Shaping an antibody against a universal stress protein

How does an antibody grip a surface where greasy and charged groups lie side by side? Our site, on a UspA-domain universal stress protein from Alteromonadales, mixed hydrophobic side chains with acids and lysines across helices and loops. A binder had to cover the nonpolar parts without stripping water from polar groups and leaving them unpartnered. All the structures and binding effects I describe were computed, not measured.

The target sequence was: MSLKHILMPVDLAFNELVEREVSMALKLLDDDGVIDILFVDDTASHRRMAITAVSDRLTEKHSATELAVQAMFDAIIPKWNRGRCIIRHGAVSDEVVAQAKKSNADAIVMASAKPKFRSYLLGSNAAKIVRHAHCSVFVVR

The starting antibody Fv was: VH: QVQLVQSGAEVKKPGASVKVSCKAFGYTFTSYNIHWVRQAPGQGLEWVGWIDPYKGNTNYAQKFQGRVTMTRDTSISTAYMELSRLRSDDTAVYYCARFVKKFKAMDIWGQGTMVTVSS VL: DIQMTQSPSSVSASVGDRVTIACRASESVVNVLNWYQQRPGKAPQLLIYAASTLQSGVPSRFSGSGSGTDFTLTINSLQPEDFATYYCQQSFEEYSTFGGGTKLEIK

This is the structural model for those sequences.
Amino acid sequence: MSLKHILMPVDLAFNELVEREVSMALKLLDDDGVIDILFVDDTASHRRMAITAVSDRLTEKHSATELAVQAMFDAIIPKWNRGRCIIRHGAVSDEVVAQAKKSNADAIVMASAKPKFRSYLLGSNAAKIVRHAHCSVFVVR
Amino acid sequence: QVQLVQSGAEVKKPGASVKVSCKAFGYTFTSYNIHWVRQAPGQGLEWVGWIDPYKGNTNYAQKFQGRVTMTRDTSISTAYMELSRLRSDDTAVYYCARFVKKFKAMDIWGQGTMVTVSS
Amino acid sequence: DIQMTQSPSSVSASVGDRVTIACRASESVVNVLNWYQQRPGKAPQLLIYAASTLQSGVPSRFSGSGSGTDFTLTINSLQPEDFATYYCQQSFEEYSTFGGGTKLEIK
Repeated sequence: MSLKHILMPVDLAFNELVEREVSMALKLLDDDGVIDILFVDDTASHRRMAITAVSDRLTEKHSATELAVQAMFDAIIPKWNRGRCIIRHGAVSDEVVAQAKKSNADAIVMASAKPKFRSYLLGSNAAKIVRHAHCSVFVVR
Repeated sequence: QVQLVQSGAEVKKPGASVKVSCKAFGYTFTSYNIHWVRQAPGQGLEWVGWIDPYKGNTNYAQKFQGRVTMTRDTSISTAYMELSRLRSDDTAVYYCARFVKKFKAMDIWGQGTMVTVSS
Repeated sequence: DIQMTQSPSSVSASVGDRVTIACRASESVVNVLNWYQQRPGKAPQLLIYAASTLQSGVPSRFSGSGSGTDFTLTINSLQPEDFATYYCQQSFEEYSTFGGGTKLEIK
């Protein structure tokens, strides 16, 4: 298996497993392989903000999110392996599967559940991603 | 046998330049970056920079910017490091090392080249 | 730049002892942390890469642990050939940074 491109979904609020995810991705990658990170913004206020937002407020929130995701990318992915830092809006599992296909990712590396979730359960997003992804999915506990 | 063989010791005066060579044996020279690391007598290891022998691009430690030039000749599998405007605190053993991108580590080191800068 | 701090700067120990050496990064390097051994008058040799993976041919009495900013090299049952200087080094960035070294001496 030649892995040149890994997609790594991330969560800004729940990132306690992120170093384990990166370590797994680095072990899987070929010498010149890259890691893309993907943040999917699916906040409950997403639709309400779009409807009621004055353009300045919505733009300000998007800029802050972009900076936070970029800061995470730079902090967790070795410079030698940096691919793209990607932000999408929508349902997490749908956007992850779609991005992996669009990018022709060789694998997805992700956390099994958020740290505050029961450890014996696979989160609903992870389960949907495993079921629907076109590529191998590596789930880190 | 994989190895890196460096040029011999050099004695230089302040203000001169030195060029150290590092010849690769037993592997595909252009597949691995070459890092240069120096060690002053009794001191620790100090990173100088690297060269990608395939592309020829380089990355130098800020301390050496403007004084160091790294080159290579792929026809003879040899990397070079030239340090200019030498001063007495440039006295050190200069090592080349092969960098393995998968490991992000220097797995094979040359034997070192002593460069002495004295009046 | 990411700075690497080693402690102690030197340690005296006897053959058969267990020795630990610490390395601390000023910023997270995840697991991209290597350990090198340098015997007197010799070039450094790679011992451990990716924080905990032994290089081929390295005895199993060596082990590495840690992630993020705090790392440890452990030598179990110290042998005469282990008296050397040990360096940690990060390659998380495209530049490399070495720790100051830890000299391991015979007590």

I'll mark antibody residues HC or LC for heavy or light chain, numbered sequentially along each; residues without a chain label belong to the target. A script chose the substitutions, building each candidate on the best design so far, the incumbent.

The first candidate carried HC Lys104Tyr and LC Glu94Ala, and its predicted interaction with the target was far weaker than that of the starting design. HC Lys104, in CDR-H3, had rested against the target's Pro78 and Trp80 and hydrogen-bonded to Asn81, while LC Glu94, in CDR-L3, had lain against Lys79 and Trp80. The candidate could not be placed reliably on the target. Both substitutions plausibly disturbed the hold on this loop, but I couldn't divide the blame.

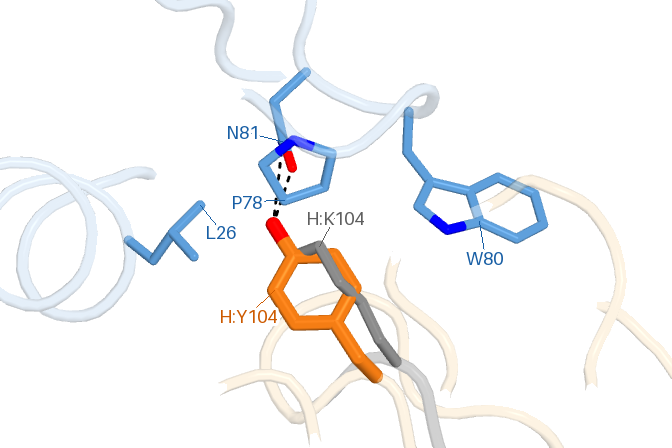
HC Lys104Tyr is shown near Pro78, Trp80 and Asn81, with the old side chain gray, the new one orange and target residues blue. In every panel, a dashed line is a polar contact in that particular model; the text follows the consensus of the predictions, so the two can differ.

Against the target, the form with HC Phe99Met and LC Phe92Trp was predicted to perform far worse than the incumbent. HC Phe99, in CDR-H3, had touched Trp80. LC Phe92, in CDR-L3, had nestled against Ala75, Ile76, Ile77 and Pro78, its backbone hydrogen-bonded to that of Lys79. No trustworthy bound structure emerged. Losing one ring might have loosened the packing, or enlarging the other might have crowded it.

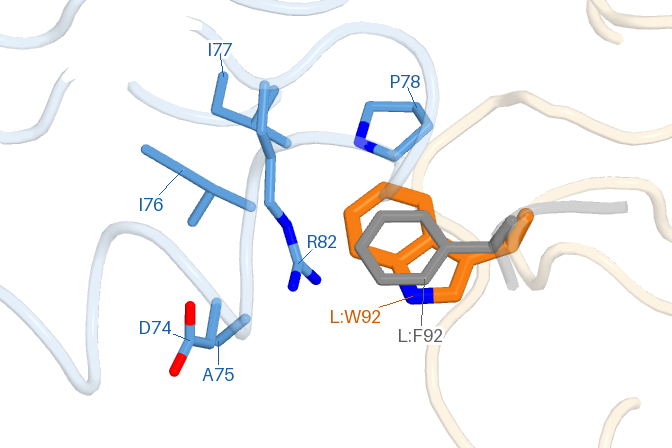
LC Phe92Trp is shown beside the target stretch from Asp74 to Pro78, and Arg82.

Judged against the incumbent, LC Glu93Met with LC Glu94Arg conferred greatly diminished binding in the prediction. In CDR-L3, the backbone of LC Glu93 had hydrogen-bonded to Trp80, and its neighbor had contacted Lys79 and Trp80. The new arrangement was too uncertain to read. Removing both acids and putting a positive charge beside Lys79 could have created repulsion. The starting design stayed.

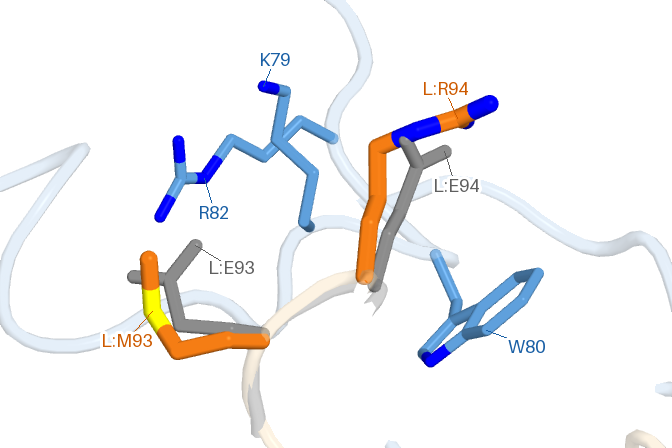
LC Glu93Met and LC Glu94Arg are overlaid on the earlier design's pose, near target Lys79, Trp80 and Arg82.

Next came HC Asn33Leu, which I'd call a predicted winner for binding the target. The asparagine, in CDR-H1, had only grazed Trp80, whereas leucine settled against it. Leucine is similar in size but offers hydrocarbon in place of a polar amide, which probably suited the broad indole ring better. This candidate became the incumbent.

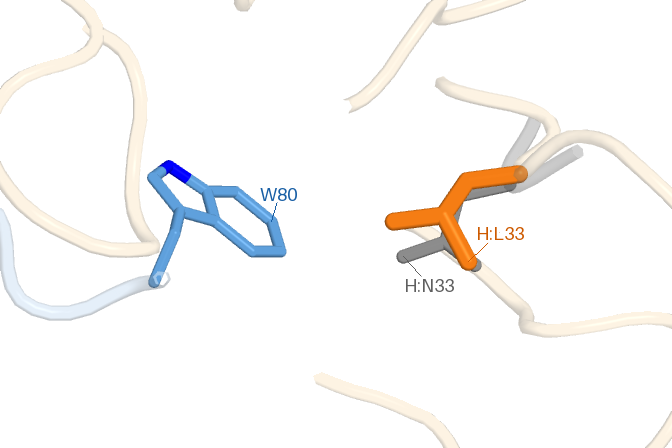
HC Asn33Leu is shown next to target Trp80.

The LC Val30Ile variant was expected to keep roughly the affinity of the incumbent. At this CDR-L1 position, valine and isoleucine both leaned on the helical residues Glu19, Val22 and Ile76. The extra carbon found no new partner and apparently added little, so valine was retained.

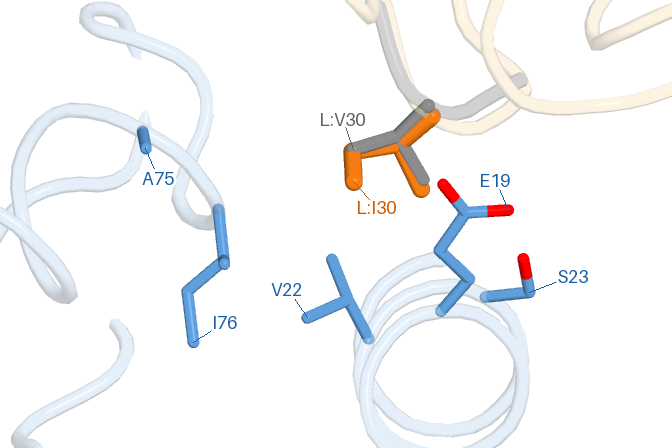
LC Val30Ile is shown among target Glu19, Val22, Ser23, Ala75 and Ile76.

After LC Asn31Gln and LC Phe92Ile, the computed affinity was far lower. LC Asn31, in CDR-L1, had merely brushed Ser23 and Leu26, while LC Phe92 had covered the stretch from Ala75 to Pro78. That made me suspect the lost aromatic ring, whose flat face a branched isoleucine cannot reproduce. With paired substitutions and no dependable model of the complex, it remained a suspicion.

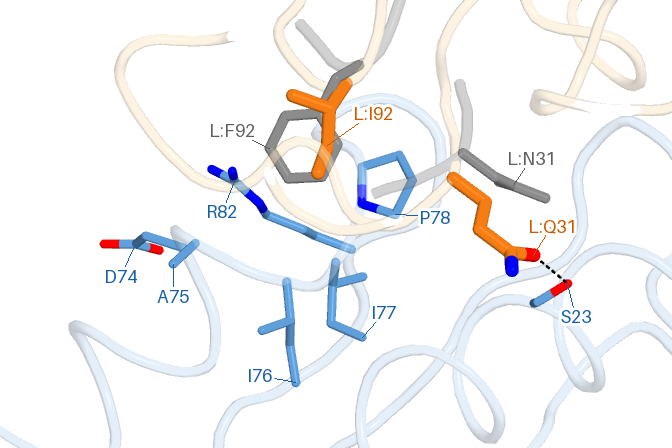
LC Phe92Ile and LC Asn31Gln are shown with target Ser23 and Asp74 through Pro78.

Carrying HC Phe99Tyr, the binder formed a weaker modelled interaction than the incumbent did. Phenylalanine had packed against Trp80, and tyrosine hydrogen-bonded to it instead. Meanwhile, Trp80 lost its contact with HC Lys104 and its hydrogen bonds to the backbones of LC Ser91 and LC Glu93. I inferred that the added hydroxyl had shifted the tryptophan in its pocket. A new hydrogen bond can cost more than it returns when it displaces existing ones.

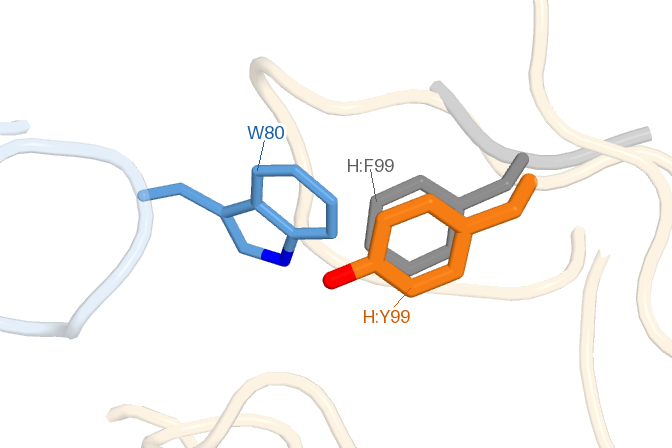
HC Phe99Tyr is shown alongside target Trp80.

Against the target, the HC Trp50Ile form performed worse than the incumbent in the calculation. The large CDR-H2 tryptophan had pressed against Trp80, which isoleucine scarcely reached. The light chain suffered too: LC Val30 left Ile76, LC Glu94 left Lys79, and LC Glu93 lost its backbone hydrogen bond to Trp80. Shrinking one wall of the pocket seemed to loosen the wider interface.

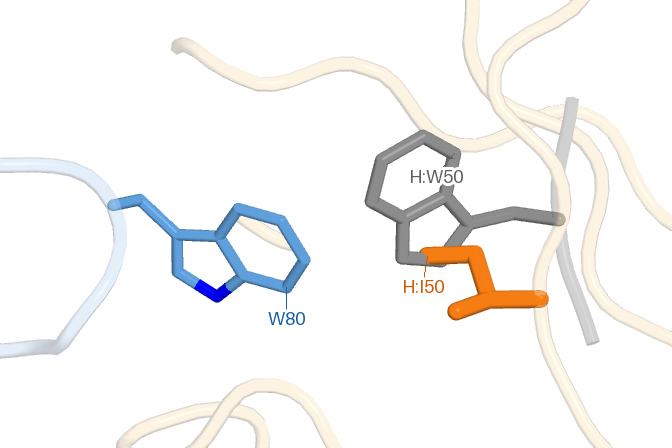
HC Trp50Ile is shown with target Trp80.

Judged against the incumbent, LC Val29Ile with LC Glu94Tyr conferred improved predicted binding. LC position 29, in CDR-L1, made no persistent target contact before or after. LC Tyr94 lay against Lys79 and Trp80, as the glutamate had, so the contacts alone didn't explain the gain. A ring might have offered those residues a broader surface, or isoleucine might have steadied its own loop. Both were carried forward with HC Leu33.

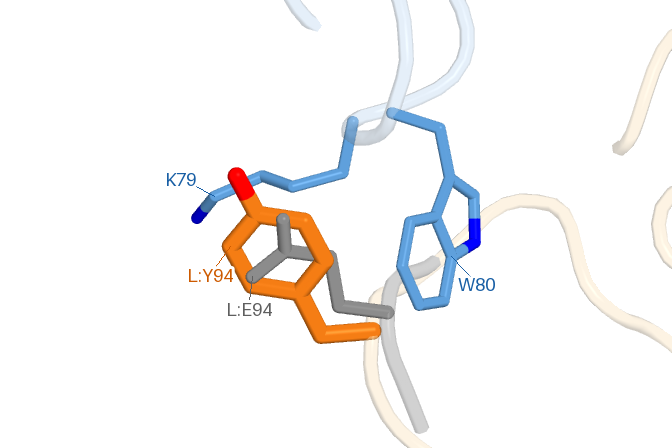
LC Glu94Tyr is shown beside target Lys79 and Trp80.

The next candidate paired LC Val30Leu with LC Phe92Glu, and on the prediction I'd call it a heavy loser for binding. The original residues had both touched Ile76, with LC Val30 also reaching Glu19 and Val22, and LC Phe92 spanning Ala75 to Pro78. No convincing binding geometry remained. Burying a carboxylate on that nonpolar patch would probably be costly, although leucine's different branching could also have contributed.

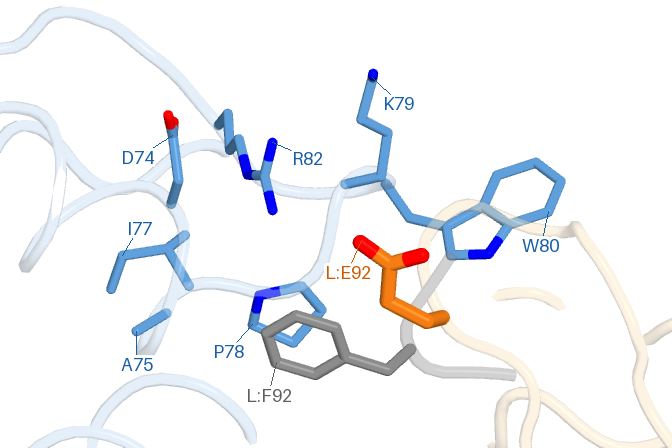
LC Phe92Glu is superimposed on the earlier design's pose, near target Asp74, Ala75, Ile77 and Pro78.

The variant with LC Asn31Asp and LC Glu93Met was expected to gain affinity for the target. By now LC Asn31 hydrogen-bonded to Ser23, and aspartate, a good acceptor for a hydroxyl, preserved that bond. Methionine kept the backbone bond to Trp80 and added packing against Lys79, plausibly along the lysine's hydrocarbon stem. Elsewhere, the target's Asp31 gained contact with HC Lys101 and a hydrogen bond to the backbone of HC Lys102, while LC Val32 let go of Pro78. Neither substitution could claim sole credit, and both entered the incumbent. Seeing methionine accepted here suggested that LC Arg94 had been the trouble in the earlier pairing, though the backgrounds differed.

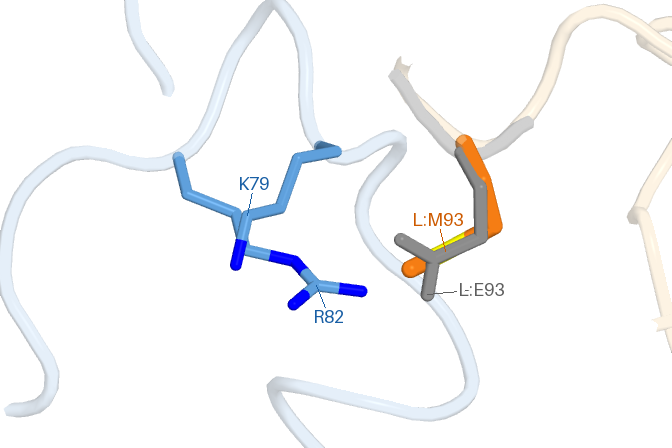
LC Glu93Met is shown near target Lys79 and Arg82.

After HC Lys102Tyr, the predicted affinity was far lower. This CDR-H3 lysine had hydrogen-bonded to the backbones of Lys27 and Leu29, besides holding the target's Asp31 through packing and its own backbone. With tyrosine, the complex could no longer be modelled with confidence. Carbonyls near the end of a helix welcome an ammonium group, and a rigid, neutral phenol presumably couldn't fill that role.

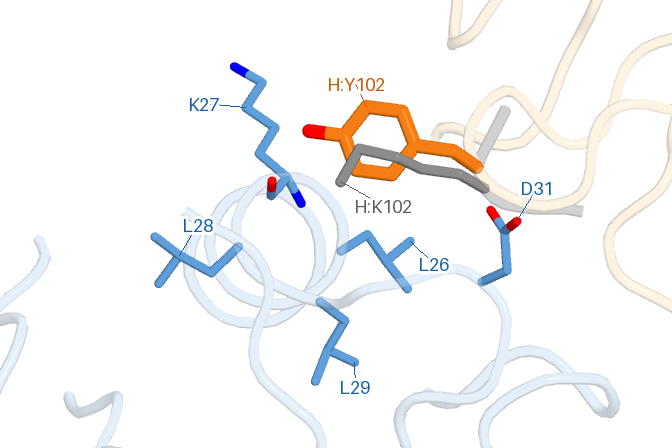
HC Lys102Tyr is laid over the earlier design's pose, beside target Leu26 through Leu29 and Asp31.

Carrying LC Met93Leu and LC Tyr94Glu, the binder was computed to interact more weakly than the incumbent. Leucine retained the backbone bond to Trp80 but lost methionine's contact with Lys79. The restored glutamate still touched Lys79 and Trp80, and LC Asp31 gained some packing against Ser23. The result fitted a preference for a flexible methionine followed by an aromatic ring, without telling me which mattered more.

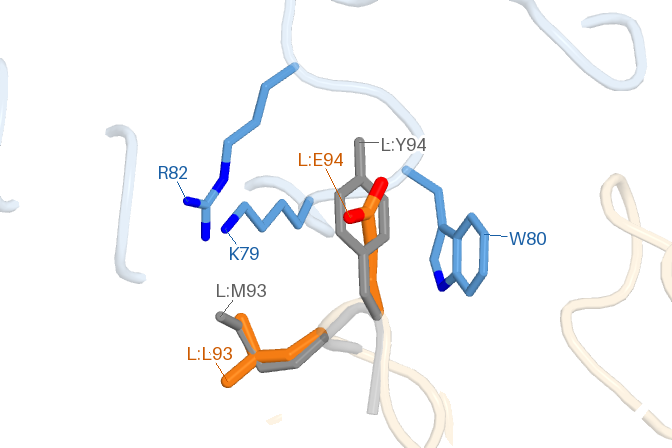
LC Met93Leu and LC Tyr94Glu are shown with target Lys79, Trp80 and Arg82.

Against the target, the form with HC Leu33Thr and LC Phe92Tyr was predicted to fare far worse than the incumbent. HC Leu33 had flanked Trp80, and LC Phe92 had sat against Ile76, Ile77 and Pro78. There was no reliable new structure to inspect. Threonine may have surrendered the leucine's packing, but a polar asparagine had been tolerated there at the start, so I leaned toward a poorly accommodated tyrosine hydroxyl as the larger problem.

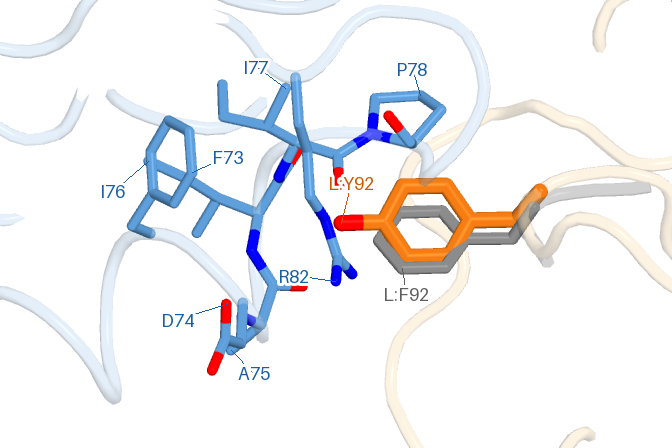
LC Phe92Tyr is overlaid on the earlier design's pose, near target Phe73 through Pro78 and Arg82.

The best design overall therefore combined HC Asn33Leu with LC Val29Ile, LC Asn31Asp, LC Glu93Met and LC Glu94Tyr. It was predicted to bind far better than the start, through a confidently modelled interface.

Its sequence was: VH: QVQLVQSGAEVKKPGASVKVSCKAFGYTFTSYLIHWVRQAPGQGLEWVGWIDPYKGNTNYAQKFQGRVTMTRDTSISTAYMELSRLRSDDTAVYYCARFVKKFKAMDIWGQGTMVTVSS VL: DIQMTQSPSSVSASVGDRVTIACRASESIVDVLNWYQQRPGKAPQLLIYAASTLQSGVPSRFSGSGSGTDFTLTINSLQPEDFATYYCQQSFMYYSTFGGGTKLEIK

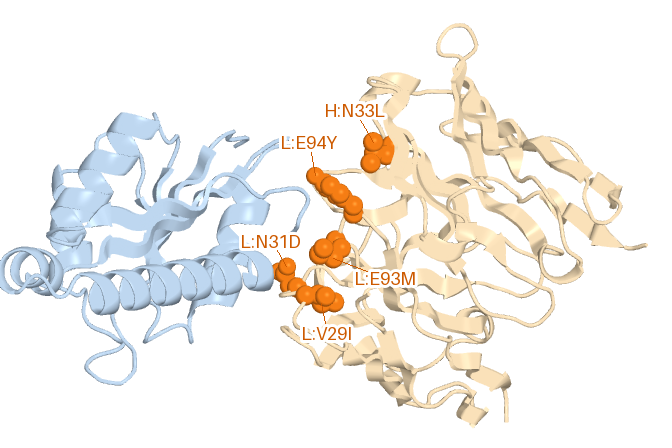
The whole final complex is shown with the target pale blue, the binder pale orange and the side chains that differ from the start as orange spheres.

So what did this target want? The predictions favored a largely nonpolar enclosure for Trp80, built from HC Leu33, HC Trp50, HC Phe99 and LC Tyr94, with hydrogen bonds from the backbone at LC positions 91 and 93. HC Lys104 lined this pocket too, while reaching Pro78 and Asn81. Next door, they favored phenylalanine at LC 92 against Ile76 through Pro78, and methionine at LC 93 along Lys79. Either valine or isoleucine served at LC 30.

Around the rim, the favored design was polar. HC Lys102 held the target backbone, HC Lys101 formed a salt bridge with Asp32, LC Asp31 bonded to Ser23, and LC Ser28 and the framework's LC Ser67 bonded to Glu19.

The predictions argued most directly against replacing HC Lys102 with tyrosine, shrinking HC Trp50 or adding a hydroxyl to HC Phe99. They also cautioned against replacing LC Phe92 or HC Lys104, and against arginine at LC 94, although those warnings came only from paired substitutions.